Client: Which surface of the target, a nuclease homologue from Alphaproteobacteria, does this minibinder cover?

Target: MLTAAIIVCASLYAIDGDTAKCDGTNLRMLGDGTPYVDGVDTPESGKRAKCPYERQLAEKATRRFAELLRDPNLTIEDSGERGPFNRPLVRFRLGDGRTAGAILLSEDLARVWHRGRHIDWCR

Starting binder: QEQSGSLRIEVGGMRIRITGVKGISRRAVRQLAALAKRMSRSDFRRLLRRIARRNPRLAREVEREARAQ

This is the structural model for those sequences.
Amino acid sequence: MLTAAIIVCASLYAIDGDTAKCDGTNLRMLGDGTPYVDGVDTPESGKRAKCPYERQLAEKATRRFAELLRDPNLTIEDSGERGPFNRPLVRFRLGDGRTAGAILLSEDLARVWHRGRHIDWCR
Amino acid sequence: QEQSGSLRIEVGGMRIRITGVKGISRRAVRQLAALAKRMSRSDFRRLLRRIARRNPRLAREVEREARAQ
Repeated sequence: MLTAAIIVCASLYAIDGDTAKCDGTNLRMLGDGTPYVDGVDTPESGKRAKCPYERQLAEKATRRFAELLRDPNLTIEDSGERGPFNRPLVRFRLGDGRTAGAILLSEDLARVWHRGRHIDWCR
Repeated sequence: QEQSGSLRIEVGGMRIRITGVKGISRRAVRQLAALAKRMSRSDFRRLLRRIARRNPRLAREVEREARAQ
């Protein structure tokens, strides 16, 4: 029998546009659950950014994700799967039923990510 | 480093993992209190008792918040 799985964090904050730290554990954002989406990805910041536009967009994505994490009715749904570096893959669900991933995708602050594919934010 | 302990609870058909269980945060209190609407009253009391065994103050804050919601 499948059961709902929820993580409750005492401390939660955005590290970048698709990763949050929950009491010392990095939680990686899972896609919004569509069957053809392996995940979502946000632009890289700092020295990993390949152009100023990517760096600027990464800052926006991080700020927006942080705003979404402050939803007072936020829940963290644990998929039970792990990504690279053994990070839990989770959905950040807002009180209105939307996920943070879906919102970032709709605002062009994230793109659908597929394993083995490189996203070029500078085009 | 929050007391790296986490508490795993199975109640009301839900699996709940509370990280940083020795601390108190408004977010955690609000999230746990909201579960009162997703399980029976008796299951929610079970949840509170499990939390209280690790952090009695957290359990009291969750109960207070659940009554306010």

Consultant: It covers the exposed edge of a strand near the target's N-terminus, along with neighbouring loops. The binder's second strand pairs with that edge around target I6 and V8, while its first helix reaches toward target L12 and the stretch from L69 to L74. Every structure and outcome here is a computed prediction, with no binding measurement behind it.

Client: I'll write mutations in binder numbering and call the best design so far the template. What does S6->E do?

Consultant: It is predicted to be neutral. This loop position makes no lasting contact with the target as serine or glutamate, so the new charge has no evident partner. The starting design remains the template.

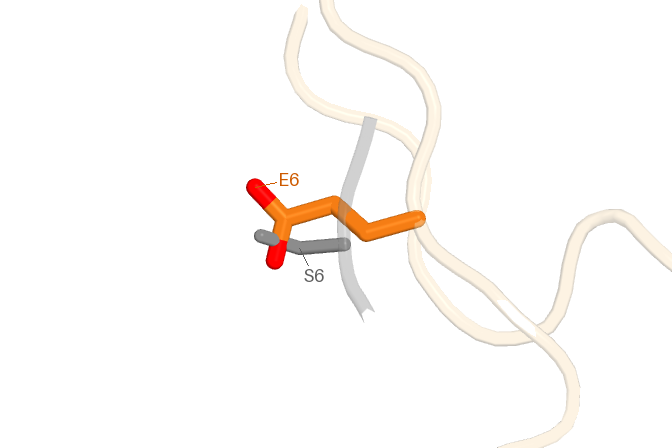
S6->E, with no target residue near enough to draw; close-ups show old side chains in gray, new ones in orange and target residues in blue. Each close-up shows one of several predicted models, with close polar atoms joined by dashes; some don't hold up in repeat predictions, and the text doesn't count them.

Client: And G13->K/T19->V/R27->Y?

Consultant: Predicted affinity decreases sharply, and the mutant has no reliable placement on the target. In the template, loop residue T19 hydrogen-bonds to target V8 and D23, while helix residue R27 bonds to the backbone of target L69. Valine lacks threonine's hydroxyl, tyrosine reshapes position 27, and lysine adds bulk where G13 skims target T3 and A4. Any of these could be responsible, and none is kept.

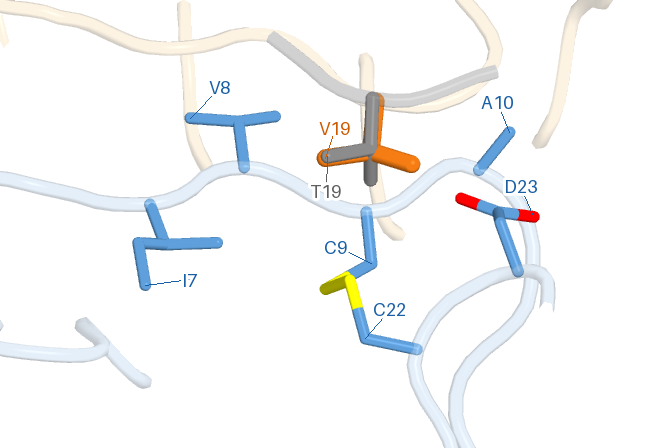
T19->V with target I7, V8, C9, A10, C22 and D23.

Client: What about R17->P?

Consultant: This is predicted to be strongly deleterious, leaving the binding mode uncertain. Binder R17 sits in the pairing strand and forms backbone hydrogen bonds with target I6 and V8. Proline has no amide hydrogen to donate and restricts the backbone, so it probably breaks that pairing. The template stands.

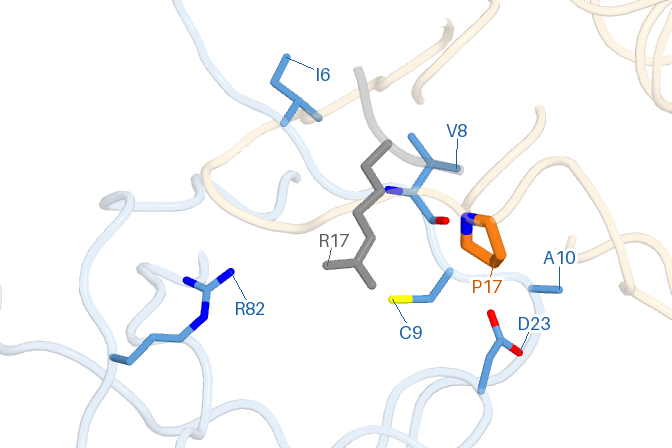
R17->P laid onto the earlier design's pose, with target I6, V8 and R82 among the residues drawn.

Client: How does I16->L/I18->V/R27->E fare?

Consultant: Predicted binding is weaker, so the mutant is dropped. In the strand, position 16 still only brushes target I6 and V8, while V18 packs more closely on V8. E27 rests against target A10 and L12 but loses the bond to L69. Binder R30 and Q31 find new backbone partners, and T19 leaves target C22. These mixed changes do not single out a cause.

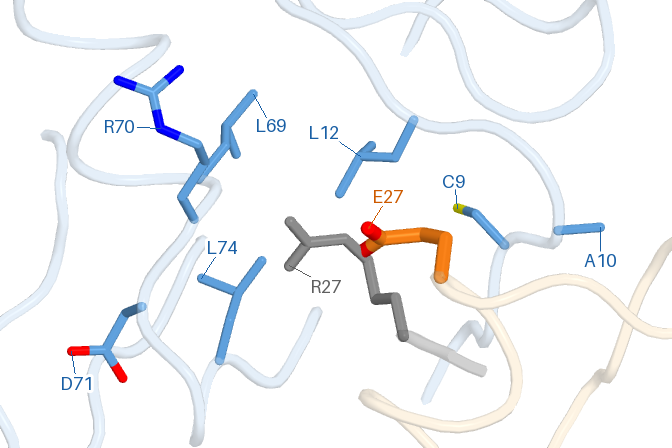
R27->E near target A10, L12 and L69.

Client: What happens with R15->F/T19->R/L32->I?

Consultant: Predicted affinity decreases, and the template is unchanged. F15 keeps the strand's backbone bonds to target A4 and I6 but gives up packing on T3 and A5. R19 reaches target I7 and T25, yet loses threonine's bond to D23 and its additional bond to the V8 backbone. Helix position 32 still packs on V8, while binder R30 leaves target P72. Losing the short hydroxyl at 19 is one plausible cost, though it is not isolated.

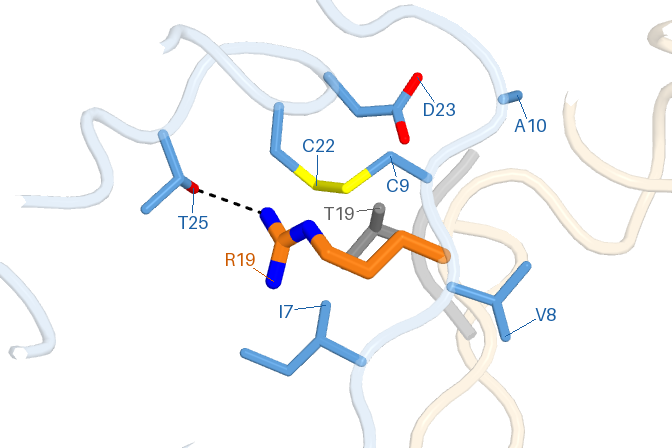
T19->R with target I7, V8, C22, D23 and T25 among its neighbours.

Client: And R27->T?

Consultant: Predicted binding is stronger, and this becomes the template. Arginine's packing on target L12 and bond to L69 give way to a threonine that only grazes C9, A10 and L12. Binder T19 also loses contact with target C22. However, binder A28 and Q31 now hydrogen-bond to the backbone of target C9, and A34 meets target N73. A smaller side chain at 27 seems to let the helix settle against the target.

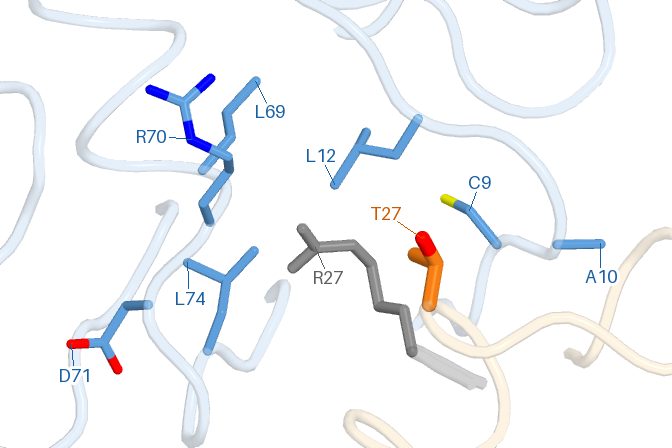
R27->T beside target C9, A10, L12 and L69.

Client: What does G13->T/S25->M/T27->W give?

Consultant: A large decrease in predicted affinity, with no dependable model of the complex. Methionine cannot supply a hydroxyl like that of loop residue S25, which bonds to the target A10 backbone. Tryptophan may crowd the helix away, and threonine reduces the loop's flexibility at 13. Their effects cannot be separated, and all are discarded.

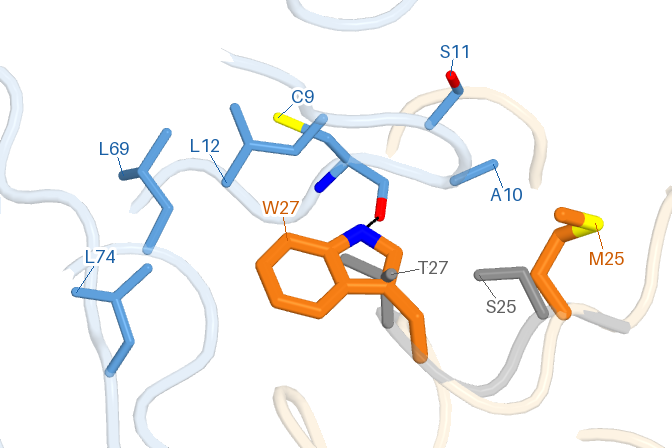
T27->W and S25->M near target C9, A10, S11 and L12.

Client: How about Q1->N/R17->H/G20->N?

Consultant: The combination is predicted to be beneficial and is carried forward. Position 1 stays clear of the target, and H17 retains the backbone bonds to target I6 and V8. Loop residue N20 packs on target A10, which glycine hardly reached. Binder A28 also meets A10 and T19 regains target C22, although L35 leaves target I6. Closer packing around A10 may help, but no single mutation can be credited.

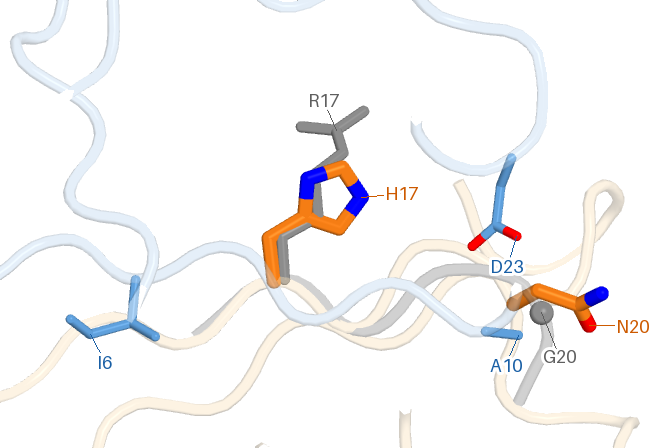
R17->H and G20->N with target I6, A10 and D23.

Client: What about S25->A/Q31->R?

Consultant: Predicted binding weakens, so neither is adopted. A25 still touches target A10 but has no hydroxyl to bond to its backbone. In the helix, R31 trades glutamine's contacts with target V8 and C9 for backbone bonds to L69, D71 and L74. Binder A28 loses its hold on target C9 and A10. The new bonds apparently fail to repay the losses around these residues.

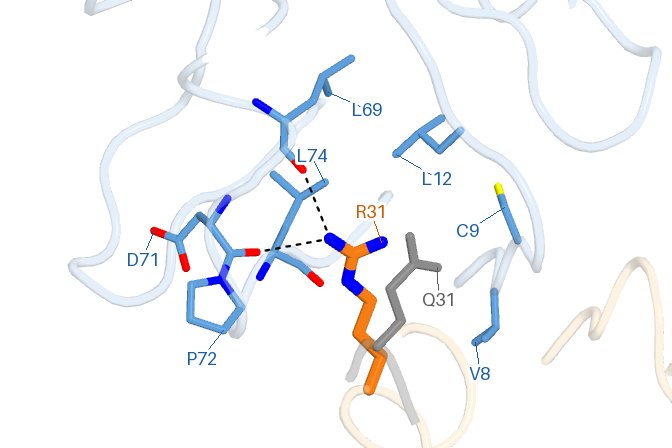
Q31->R among target V8, C9, L69, D71 and L74.

Client: And A28->Y/R38->A?

Consultant: Predicted affinity falls steeply, and the template stays. Y28 lies against target V8, C9 and A10, but alanine's backbone bond to C9 is gone. Binder S25 loses target A10, and Q31 loses its packing on V8. Farther along the helix, R38 has only a faint contact with target T75 to give up. This suggests that the ring wedges a close-fitting region apart, though tyrosine is not tried alone.

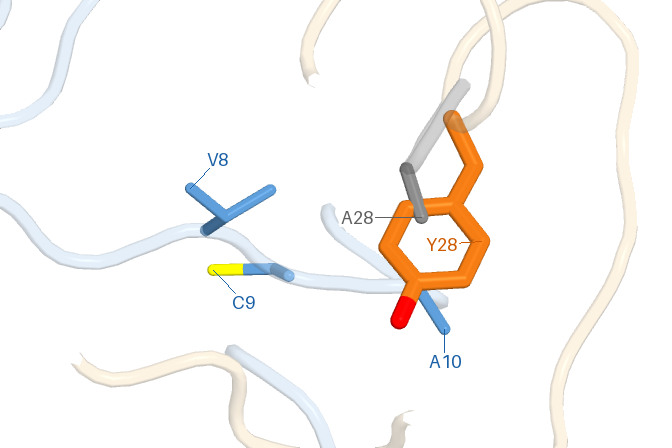
A28->Y with target V8, C9 and A10.

Client: What is the effect of M14->N/R15->Y?

Consultant: Predicted affinity is essentially unchanged, so the template is retained. Strand position 14 touches the target only lightly either way. Y15 preserves the backbone bonds to target A4 and I6 and the packing on A5, while binder L35 regains I6. Pairing through the backbone probably explains why such different side chains fit here.

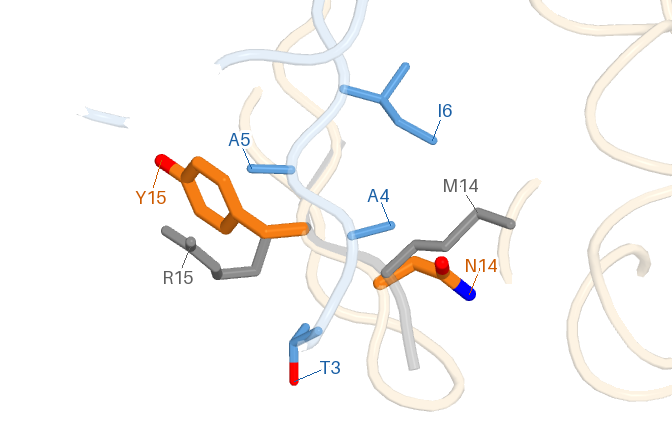
R15->Y and M14->N along target T3, A4, A5 and I6.

Client: How does N20->Y/Q31->W do?

Consultant: It is predicted to be highly deleterious, with no trustworthy docked arrangement, and is set aside. In the template, N20 packs on target A10, and Q31 packs on V8 and bonds to the C9 backbone. Large rings may not fit these sites, but either mutation or both could be at fault.

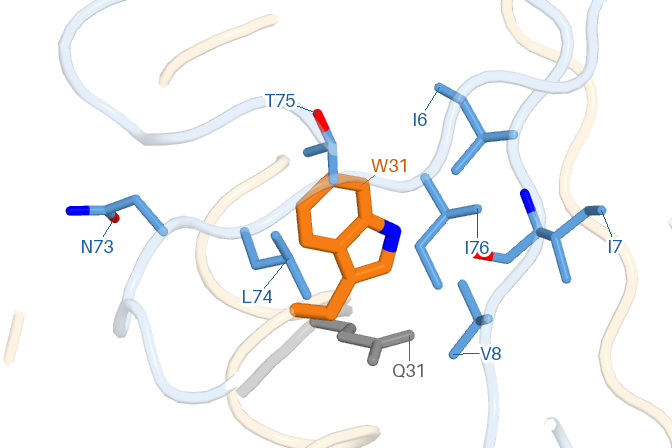
Q31->W laid onto the earlier design's pose, near target I6, V8, N73 and L74.

Client: And I16->V/G23->P?

Consultant: Predicted affinity increases, making this the new template. V16 has only light contact with target I6 and V8, as isoleucine does. Loop residue P23 packs on target A10, where glycine has no lasting contact, while binder N20 and A28 stop packing there. Binder M14 and L35 now pack on target I6. Proline may steady the loop as well as add a contact, but its share cannot be separated from valine's.

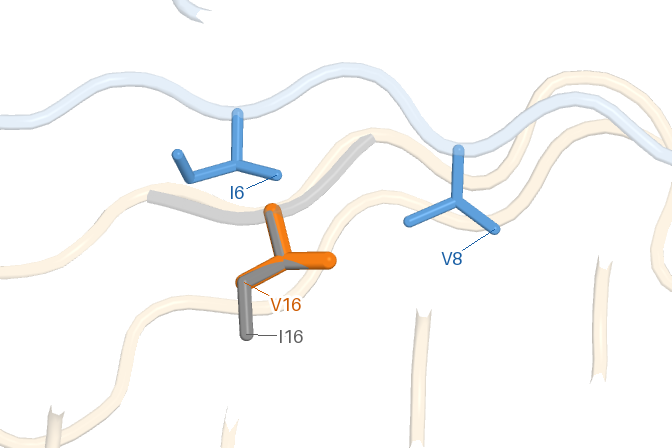
I16->V next to target I6 and V8.

Client: What about M14->L/R15->D/T27->V?

Consultant: Predicted binding is about the same, and the template holds. L14 keeps target I6 but not A4. D15 no longer packs on target T3, yet preserves the strand's backbone bonds despite the reversed charge. V27, similar in size to threonine, packs on target L12. Binder R38 loses the hydrogen bond to target T75 and salt bridge to E77 that it has in this template, with no clear net cost.

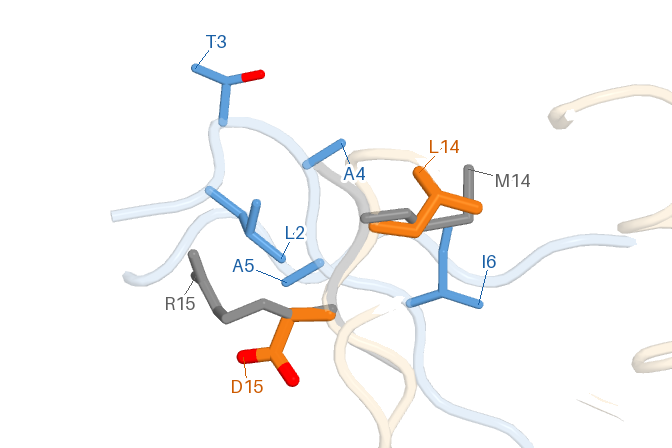
R15->D and M14->L along target L2 to I6.

Client: What does Q31->H do?

Consultant: It is predicted to be neutral and is not carried forward. Histidine exchanges glutamine's contacts with target V8 and C9 for a bond to the D71 backbone and packing on L74. Binder L35 loses target I6, and R38 loses its salt bridge. A medium-sized polar residue can apparently serve here through either set of partners.

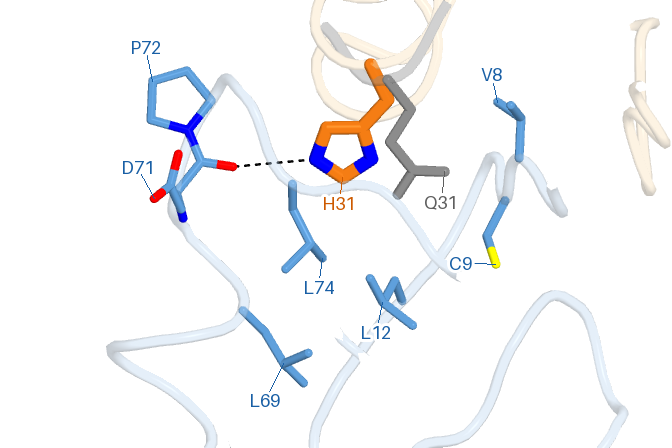
Q31->H with target V8, C9, D71 and L74 among the residues drawn.

Client: And S25->D/K37->R?

Consultant: Predicted binding is weaker, leaving the template in place. Helix residue R37 gains a hydrogen bond to target N73, which lysine scarcely touches. D25 still packs on target A10 but loses the backbone bond, and aspartate normally cannot donate one as serine does. That loss is a likely cause, consistent with the alanine and methionine mutants, although each carries other mutations too.

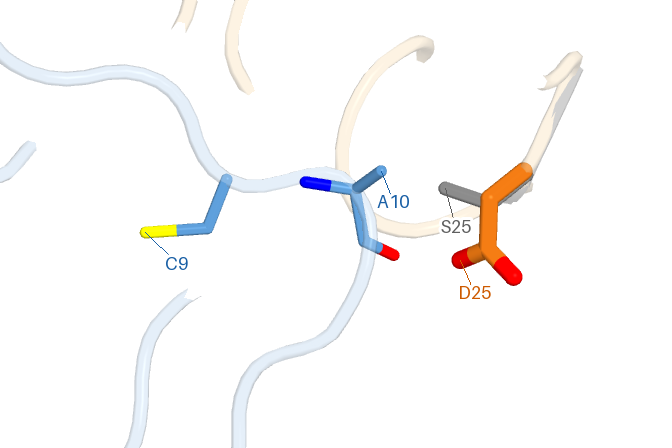
S25->D beside target C9 and A10.

Client: Which design is best overall?

Consultant: The one carrying Q1->N/I16->V/R17->H/G20->N/G23->P/R27->T. Its predicted binding is much stronger than the starting design's, and its interface is modelled with confidence.

Final binder: NEQSGSLRIEVGGMRVHITNVKPISRTAVRQLAALAKRMSRSDFRRLLRRIARRNPRLAREVEREARAQ

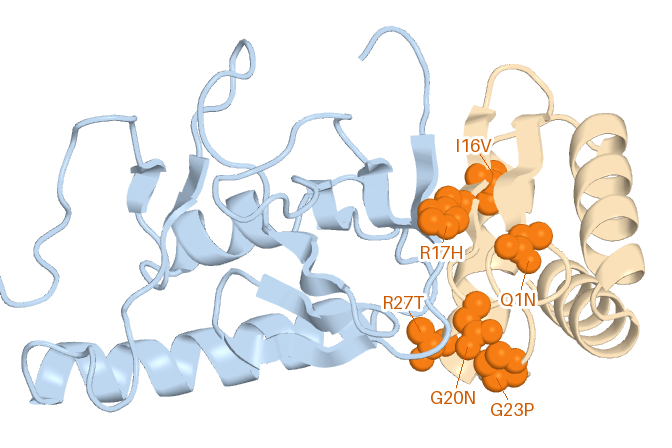
The whole final complex, with the target in pale blue, the binder in pale orange and side chains that differ from the start as orange spheres.

Client: So what does this target want from a binder?

Consultant: The predictions favor an intact strand pairing with target A4, I6 and V8 through binder positions 15, 17 and 19. Side chains can vary at 15, and arginine or histidine fits at 17, but proline there should be avoided. They favor small hydroxyl residues at 19 and 25, bonding to target V8, D23 and A10, and proline at 23 together with valine at 16.

In the helix, they favor small residues at 27 and 28, a medium-sized polar residue at 31, and hydrophobic packing from L32 and L35 on target V8 and I6. The R38 salt bridge appears dispensable. Large aromatics at 20, 27, 28 and 31 are best avoided, though that evidence comes entirely from combined mutations.